Substitutions in a nanobody designed against a pili assembly chaperone domain

The target was the pili assembly chaperone C-terminal domain-containing protein from Enterobacter sp. RHBSTW-00175.

Target sequence: MSKLAASPSTPWDKLVWKTTGNTLVVSNPSPYVVRLSQQVKTLPSGNKGMLSKTWILPGETETIKMEKPVTDSQIKIFPASRFGIAVNDYTAAVNK

Starting nanobody, numbered sequentially along the chain: QVQLVESGGGLVQAGGSLRLSCAASGSISDVILTGWYRQAPGKQRELVATIDFDGNTAYADSVKGRFTISRDNAKNTVYLQMNSLKPEDTAVYYCRHTRFRSGKLYSYWGQGTQVTVSS

Computed backbone of the complex, before any changes:
């Protein structure tokens, strides 16, 4: 019997992406762990960055070093299920 | 150096209300995420509610519909309105601000405020 309620099927859609100067910042405001590949790409330029790890804990925020200054308004990420299995990529807005 | 002070905790009967305050010693306009956490004796600290830079809020399932987080930038204060309190809400409540400044993230915690809900 499960001890806890199951997380949402797409918890990565709760992540908040923000640019501050030339730095991309991601926050997980939700109570769920989000799992994803370390690689991210902003669109349409294709500017790449790397997360430090393959998960973001509830309430945590991280900075992401991008290869180029961030001018794009969208980011493509590569989520994984709570079991670590890759799922379809996801595109989110980048807030200023 | 920013300091955070929680207040508003106390003893309250089940079904009652409390409003917690998290007052910052300086401006919170550059805070990108604030979270309220709680920790009951013998349990892990858990996230209860968040408010981001845009004012969007999120809540743990156990408190949805009962708790409301809000922010007042003019007063450098974040609030947690707690209604319909239950004994299970008994915990020390902590606020946490995360800000981005000079290319780095800084995270600040308050000292905590005790909430005790009697049956």
């Amino acid at each position: 019997m499960s001890k806890l309620a199951a997380s949402p099927s797409t918890p990565w859609d709760k992540l908040v992406w923000k640019t501050t100067g030339n730095t991309l910042v991601v926050s997980n405001p939700s109570p769920y762990v989000v799992r994803l590949s370390q690689q991210v790409k902003t669109l349409p330029s294709g500017n790449k960055g790397m997360l430090s790890k393959t998960w973001i804990l509830p309430g945590e925020t991280e900075t992401i070093k991008m290869e180029k200054p961030v001018t794009d308004s969208q980011i493509k990420i590569f989520p994984a299920s709570r079991f670590g299995i890759a799922v379809n990529d996801y595109t989110a807005a980048v807030n200023k | 150096q920013v300091q955070l002070v929680e207040s508003g905790g106390g003893l309250v009967q089940a079904g009652g209300s409390l409003r917690l305050s998290c007052a910052a010693s300086g401006s919170i306009s550059d805070v990108i995420l604030t979270g309220w956490y709680r920790q009951a004796p013998g349990k892990q600290r858990e996230l209860v509610a968040t408010i981001d830079f845009d004012g969007n809020t999120a809540y743990a399932d156990s408190v949805k519909g009962r708790f409301t987080i809000s922010r007042d930038n003019a007063k450098n204060t974040v609030y947690l309105q707690m209604n319909s309190l239950k004994p299970e809400d008994t915990a020390v409540y902590y606020c946490r601000h995360t800000r981005f400044r000079s290319g780095k993230l800084y995270s600040y915690w308050g000292q905590g405020t005790q909430v005790t809900v009697s049956s």

All structures and effects on binding described here came from computational prediction, not from laboratory measurement.

The first candidate carried L105P and ranked far worse than the starting nanobody. In CDR3, Leu105 had rested against target residues Thr61, Glu62 and Thr63, but with proline the nanobody could not be placed reliably. Proline has less reach than leucine and restricts the backbone, so it may have removed that contact and distorted the loop.

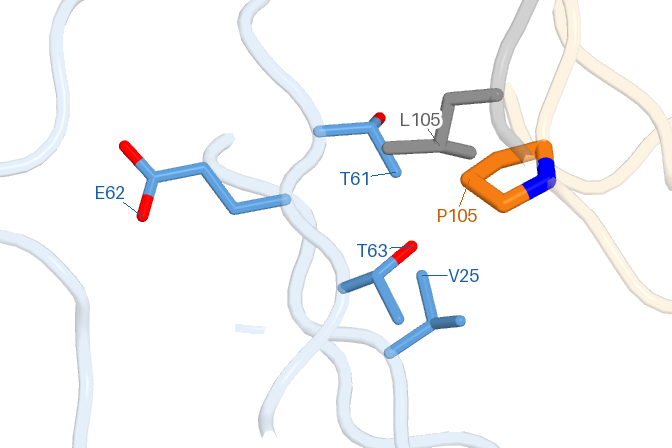
L105P near target Val25, Thr61, Glu62 and Thr63, with the old side chain in gray, the new one in orange and target residues in blue. Here and below, any dashes link polar atoms that lie close in one sampled model; some don't hold up in repeat predictions, and the text doesn't count them.

With L33I in CDR1, the ranking was far worse than that of the parent sequence, still the starting nanobody. Leu33 had lain against the target's Pro29 and Gly59, and the variant gave no dependable binding arrangement. Isoleucine is similarly hydrophobic but branches closer to the backbone, a difference this parent sequence apparently did not accommodate.

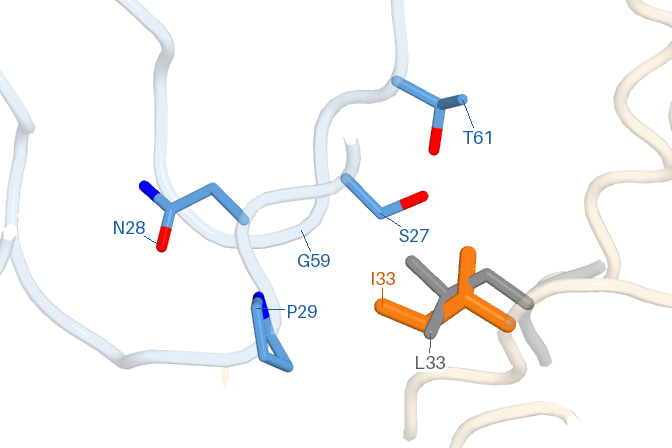
L33I with target Ser27, Asn28, Pro29, Gly59 and Thr61.

A58G, in CDR2, ranked far worse than the parent sequence. Ala58 had only grazed target Pro29, yet the complex became uncertain without its methyl group. So light a contact hardly explained the loss, and glycine's extra backbone freedom may have contributed.

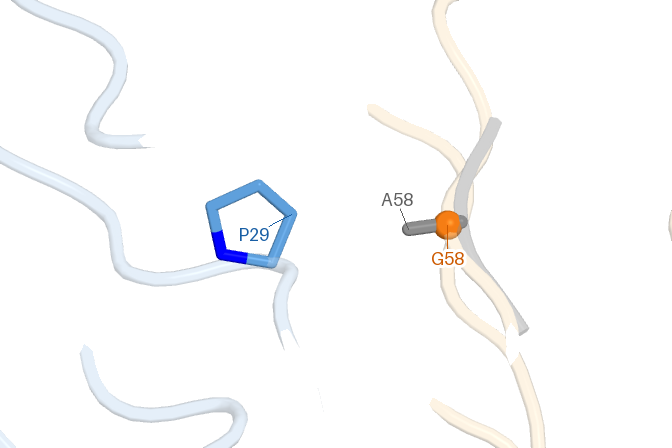
A58G beside target Pro29.

The candidate with D52V ranked far better and became the parent sequence. Asp52 in CDR2 had just brushed target Val16, whereas Val52 fitted against both Val16 and Pro29. These nonpolar residues offer a carboxylate no partner, so a compact hydrophobic side chain probably filled the space while avoiding the cost of shielding a charge from water.

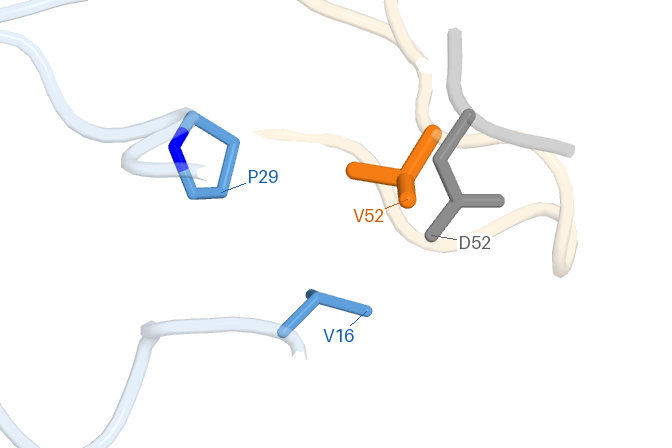
D52V with target Val16 and Pro29.

Combining T50Y and F100T gave a candidate that ranked far worse. Thr50 in CDR2 had touched target Pro29 and formed a hydrogen bond to its backbone, while Phe100 in CDR3 had covered the target's Thr20, Thr23, Val25 and Thr63. No trustworthy complex emerged for the variant. Tyrosine may have crowded the first site and threonine underfilled the second, but their effects could not be separated.

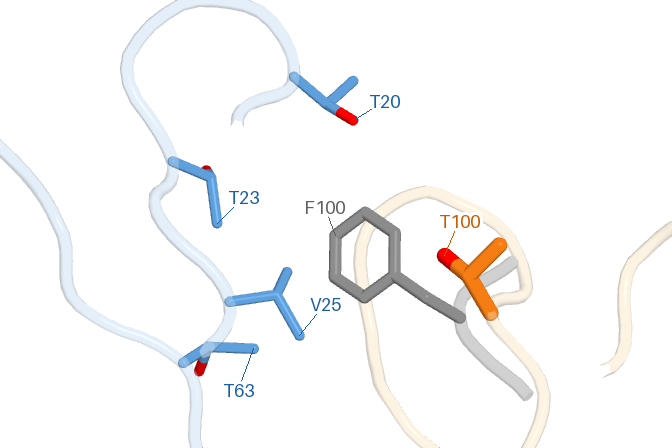
F100T with target Thr20, Thr23, Val25 and Thr63, the variant laid onto the earlier design's pose.

I28V together with L33I ranked better, and both CDR1 substitutions were carried forward alongside D52V. Neither isoleucine nor valine at position 28 made lasting contact with the target. Ile33 kept the contact with target Pro29 but gave up Gly59, and the nanobody's Arg96 lost a hydrogen bond to the Gly59 backbone.

These contacts did not explain the gain. L33I alone had ranked far worse in the starting nanobody, so its effect seemed to depend on Val52, Val28 or both. Neither member of the pair could be credited individually.

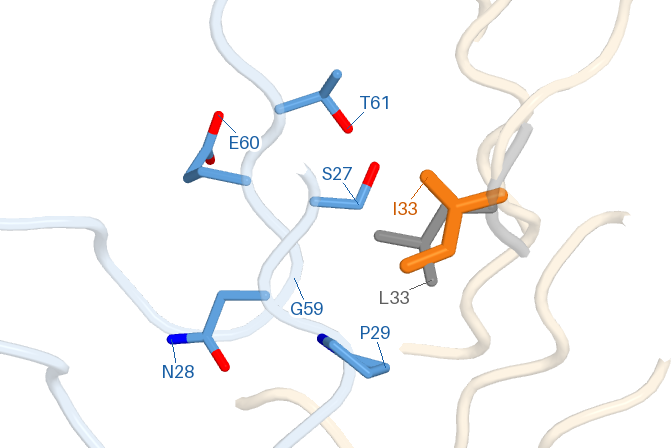
L33I with target Ser27, Asn28, Pro29, Gly59, Glu60 and Thr61.

A58L ranked worse than this new parent sequence. Ala58 by now sat firmly against target Pro29, and leucine extended the contact to Lys14 and Ser30. Touching more of the target did not help, perhaps because the larger side chain fitted awkwardly beside these polar neighbors. Taken with the glycine result, this suggested that a single methyl group suited the site.

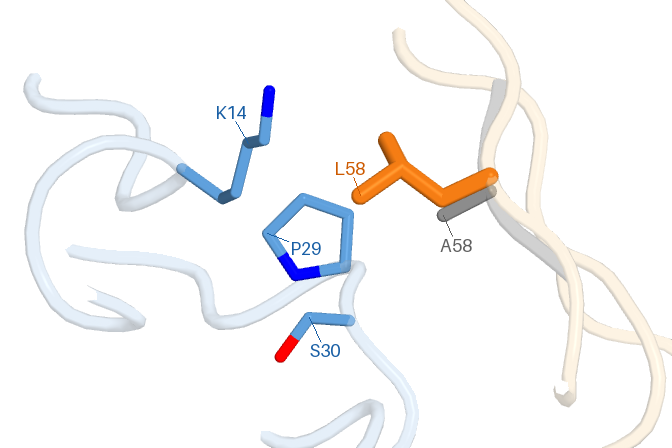
A58L with target Lys14, Pro29 and Ser30.

The pairing of N56V and F100L left the ranking about the same, and neither was retained. Position 56 in CDR2 traded a faint contact with target Val16 for an equally faint one with Pro29. Leu100 still reached the target's Thr20 and Val25 but lost Thr23 and Thr63. A smaller hydrophobic residue seemed to preserve the useful part of that contact, although the two substitutions could have offset each other.

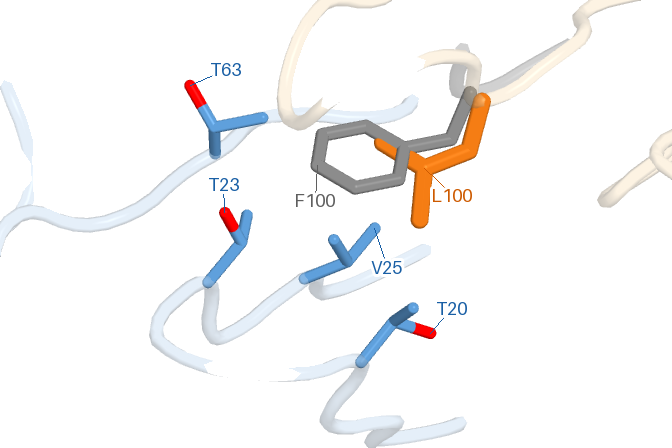
F100L with target Thr20, Thr23, Val25 and Thr63.

For I32L, the ranking was essentially level with the parent sequence, which stayed in place. Ile32 in CDR1 had leaned on target Lys18 and Val25, while leucine held only Lys18. The long stem of lysine provides a nonpolar surface, and either isomer apparently covered it adequately.

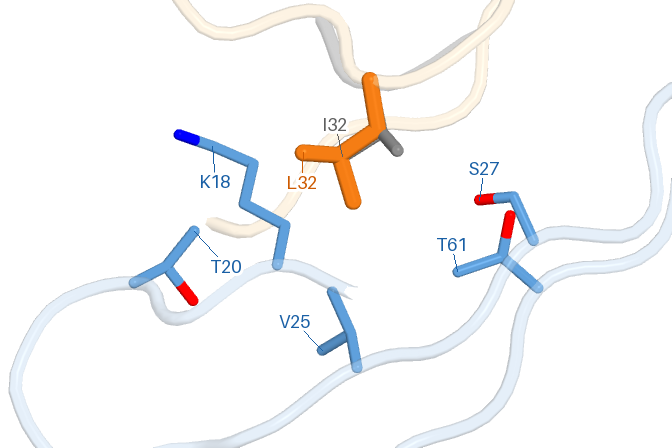
I32L with target Lys18, Thr20, Val25, Ser27 and Thr61.

The F100D candidate ranked worse. Phenylalanine had spread across the target's Thr20, Thr23, Val25 and Thr63, but aspartate only skimmed Thr20 and Val25. Valine and the threonine methyl groups give this strand surface a partly nonpolar character, which a short, charged side chain probably served poorly. That reading also fitted the apparent tolerance of leucine.

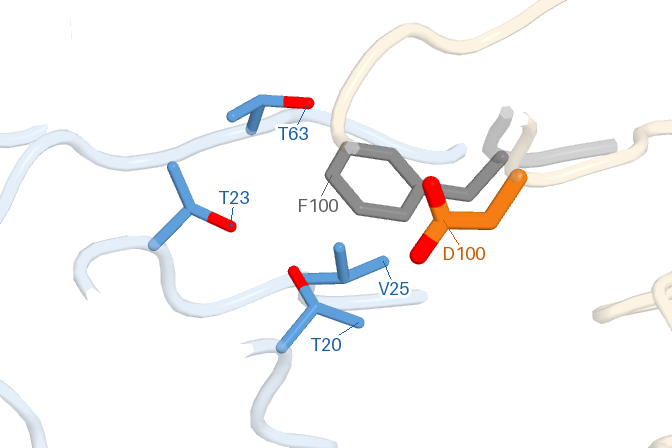
F100D with target Thr20, Thr23, Val25 and Thr63.

When F53L and A58N were introduced together, the candidate ranked far worse. Phe53 in CDR2 had nestled against the target's Val16, Lys18 and Asn95, and Ala58 against Pro29. The variant's position on the target could not be established. Losing the broad aromatic ring or putting a polar amide beside Pro29 could each have hurt, and the pair did not reveal which mattered.

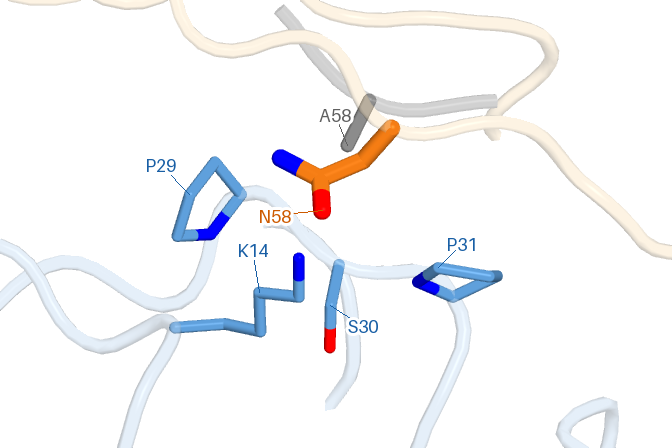
A58N with target Lys14, Pro29, Ser30 and Pro31.

Y59F ranked about the same as the parent sequence and was set aside. Both tyrosine and phenylalanine at this CDR2 position made only glancing contact with target Pro31, so the hydroxyl group appeared to contribute little.

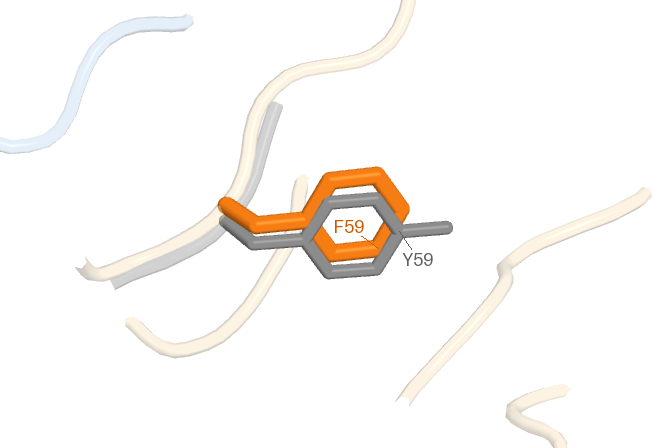
Y59F, with no target residue close enough to be drawn.

With I32N, the candidate ranked far worse. Ile32 had lain against target Lys18 and Val25, but the nanobody now adopted a different pose, in which Asn32 merely brushed Lys65. Since leucine had been tolerated, hydrophobic character at this position probably helped hold the original arrangement.

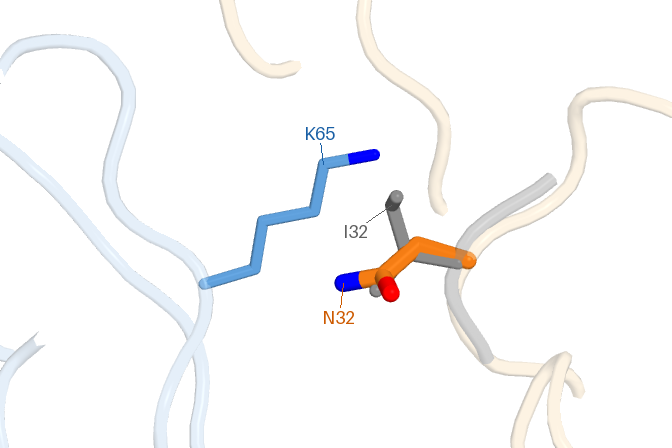
I32N near target Lys65, with the old binder laid onto the new pose.

D54N ranked better and joined D52V, I28V and L33I in the parent sequence. Aspartate and asparagine at this CDR2 position both lightly touched target Val16 and Asn95, so no new contact accounted for the improvement. The substitution removed a negative charge while keeping nearly the same shape, which may have made it easier to sit near the nonpolar Val16.

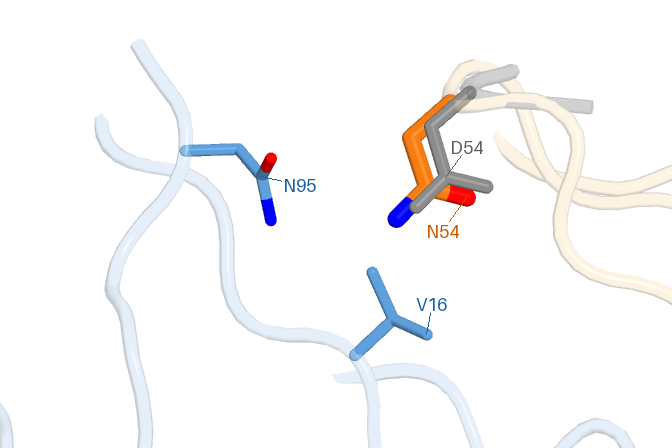
D54N with target Val16 and Asn95.

Against the updated parent sequence, Y59R made no appreciable difference to the ranking and was not kept. Arginine, like tyrosine, only grazed target Pro31, and its positive charge found no evident partner.

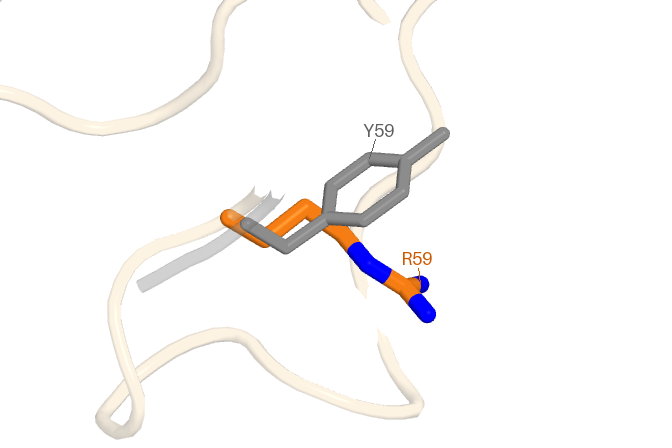
Y59R, with no target residue near enough to be shown.

The candidate bearing Y59I also ranked about the same, leaving the parent sequence unchanged. Isoleucine retained tyrosine's marginal contact with target Pro31. Aromatic, charged and aliphatic residues had now behaved alike here, as expected of a position at the rim of the interface.

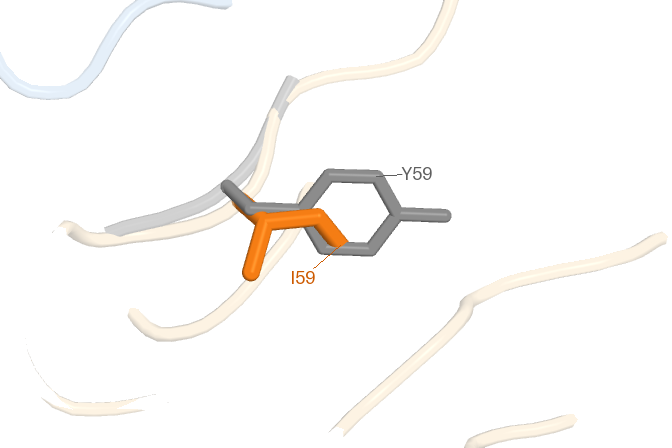
Y59I, with no target residue within drawing range.

V52F ranked far worse than the parent sequence. Val52 had fitted against target Val16 and Pro29, but with phenylalanine there was no convincing placement of the nanobody. The ring was probably too large for the space. Together with the aspartate comparison, this suggested that the site required the right size as well as nonpolar character.

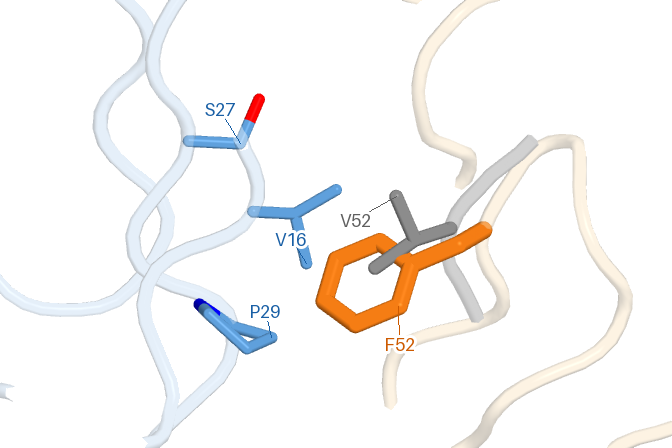
V52F with target Val16, Ser27 and Pro29.

With N56S, the ranking stayed about where it was, and the substitution was not adopted. Serine skimmed target Val16 much as asparagine had, consistent with position 56 contributing little to the interface.

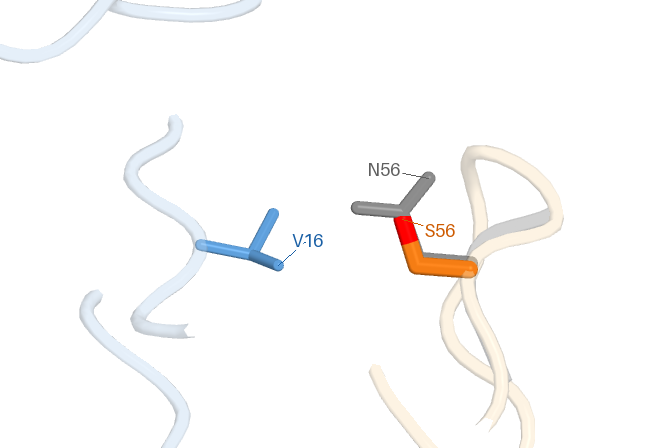
N56S beside target Val16.

The best design overall carried I28V, L33I, D52V and D54N. It ranked far better than the starting nanobody, and its interface was predicted with confidence.

Final sequence: QVQLVESGGGLVQAGGSLRLSCAASGSVSDVIITGWYRQAPGKQRELVATIVFNGNTAYADSVKGRFTISRDNAKNTVYLQMNSLKPEDTAVYYCRHTRFRSGKLYSYWGQGTQVTVSS

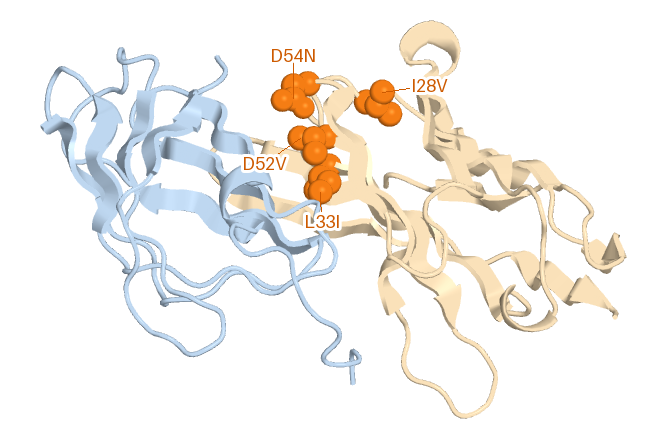
The whole final complex, with the target in pale blue, the nanobody in pale orange and the side chains that differ from the start as orange spheres.

For this target, the predictions favored closely fitted, mostly nonpolar side chains around its Val16 and Pro29. The nanobody's Ile33, Thr50, Val52 and Ala58 surrounded Pro29, with Thr50 also hydrogen bonding to its backbone, and Phe53 covered target Val16, Lys18 and Asn95. Position 52 did best with compact valine, position 58 with alanine, and position 54 with neutral asparagine rather than aspartate. Isoleucine at position 33 was favored only in the company of Val28 and Val52.

Along the target's strands, the predictions favored hydrophobic residues: isoleucine or leucine at nanobody position 32 against Lys18, phenylalanine or possibly leucine at 100 over Thr20 and Val25, and leucine at 105 along Thr61 to Thr63. The modelled interface also included the nanobody's Arg96 in a salt bridge with target Glu60, its framework Asp61 in a hydrogen bond with Tyr32, and its Leu47 against Pro58, though none of these was varied. Nanobody positions 56 and 59 appeared permissive and offered no gain.

The predictions argued against aspartate at nanobody positions 52 and 100, asparagine at 32, a bulky ring at 52, either glycine or leucine at 58, and proline at 105. Thr50 and Phe53 were replaced only within poorly ranked pairs, so keeping them was the cautious choice.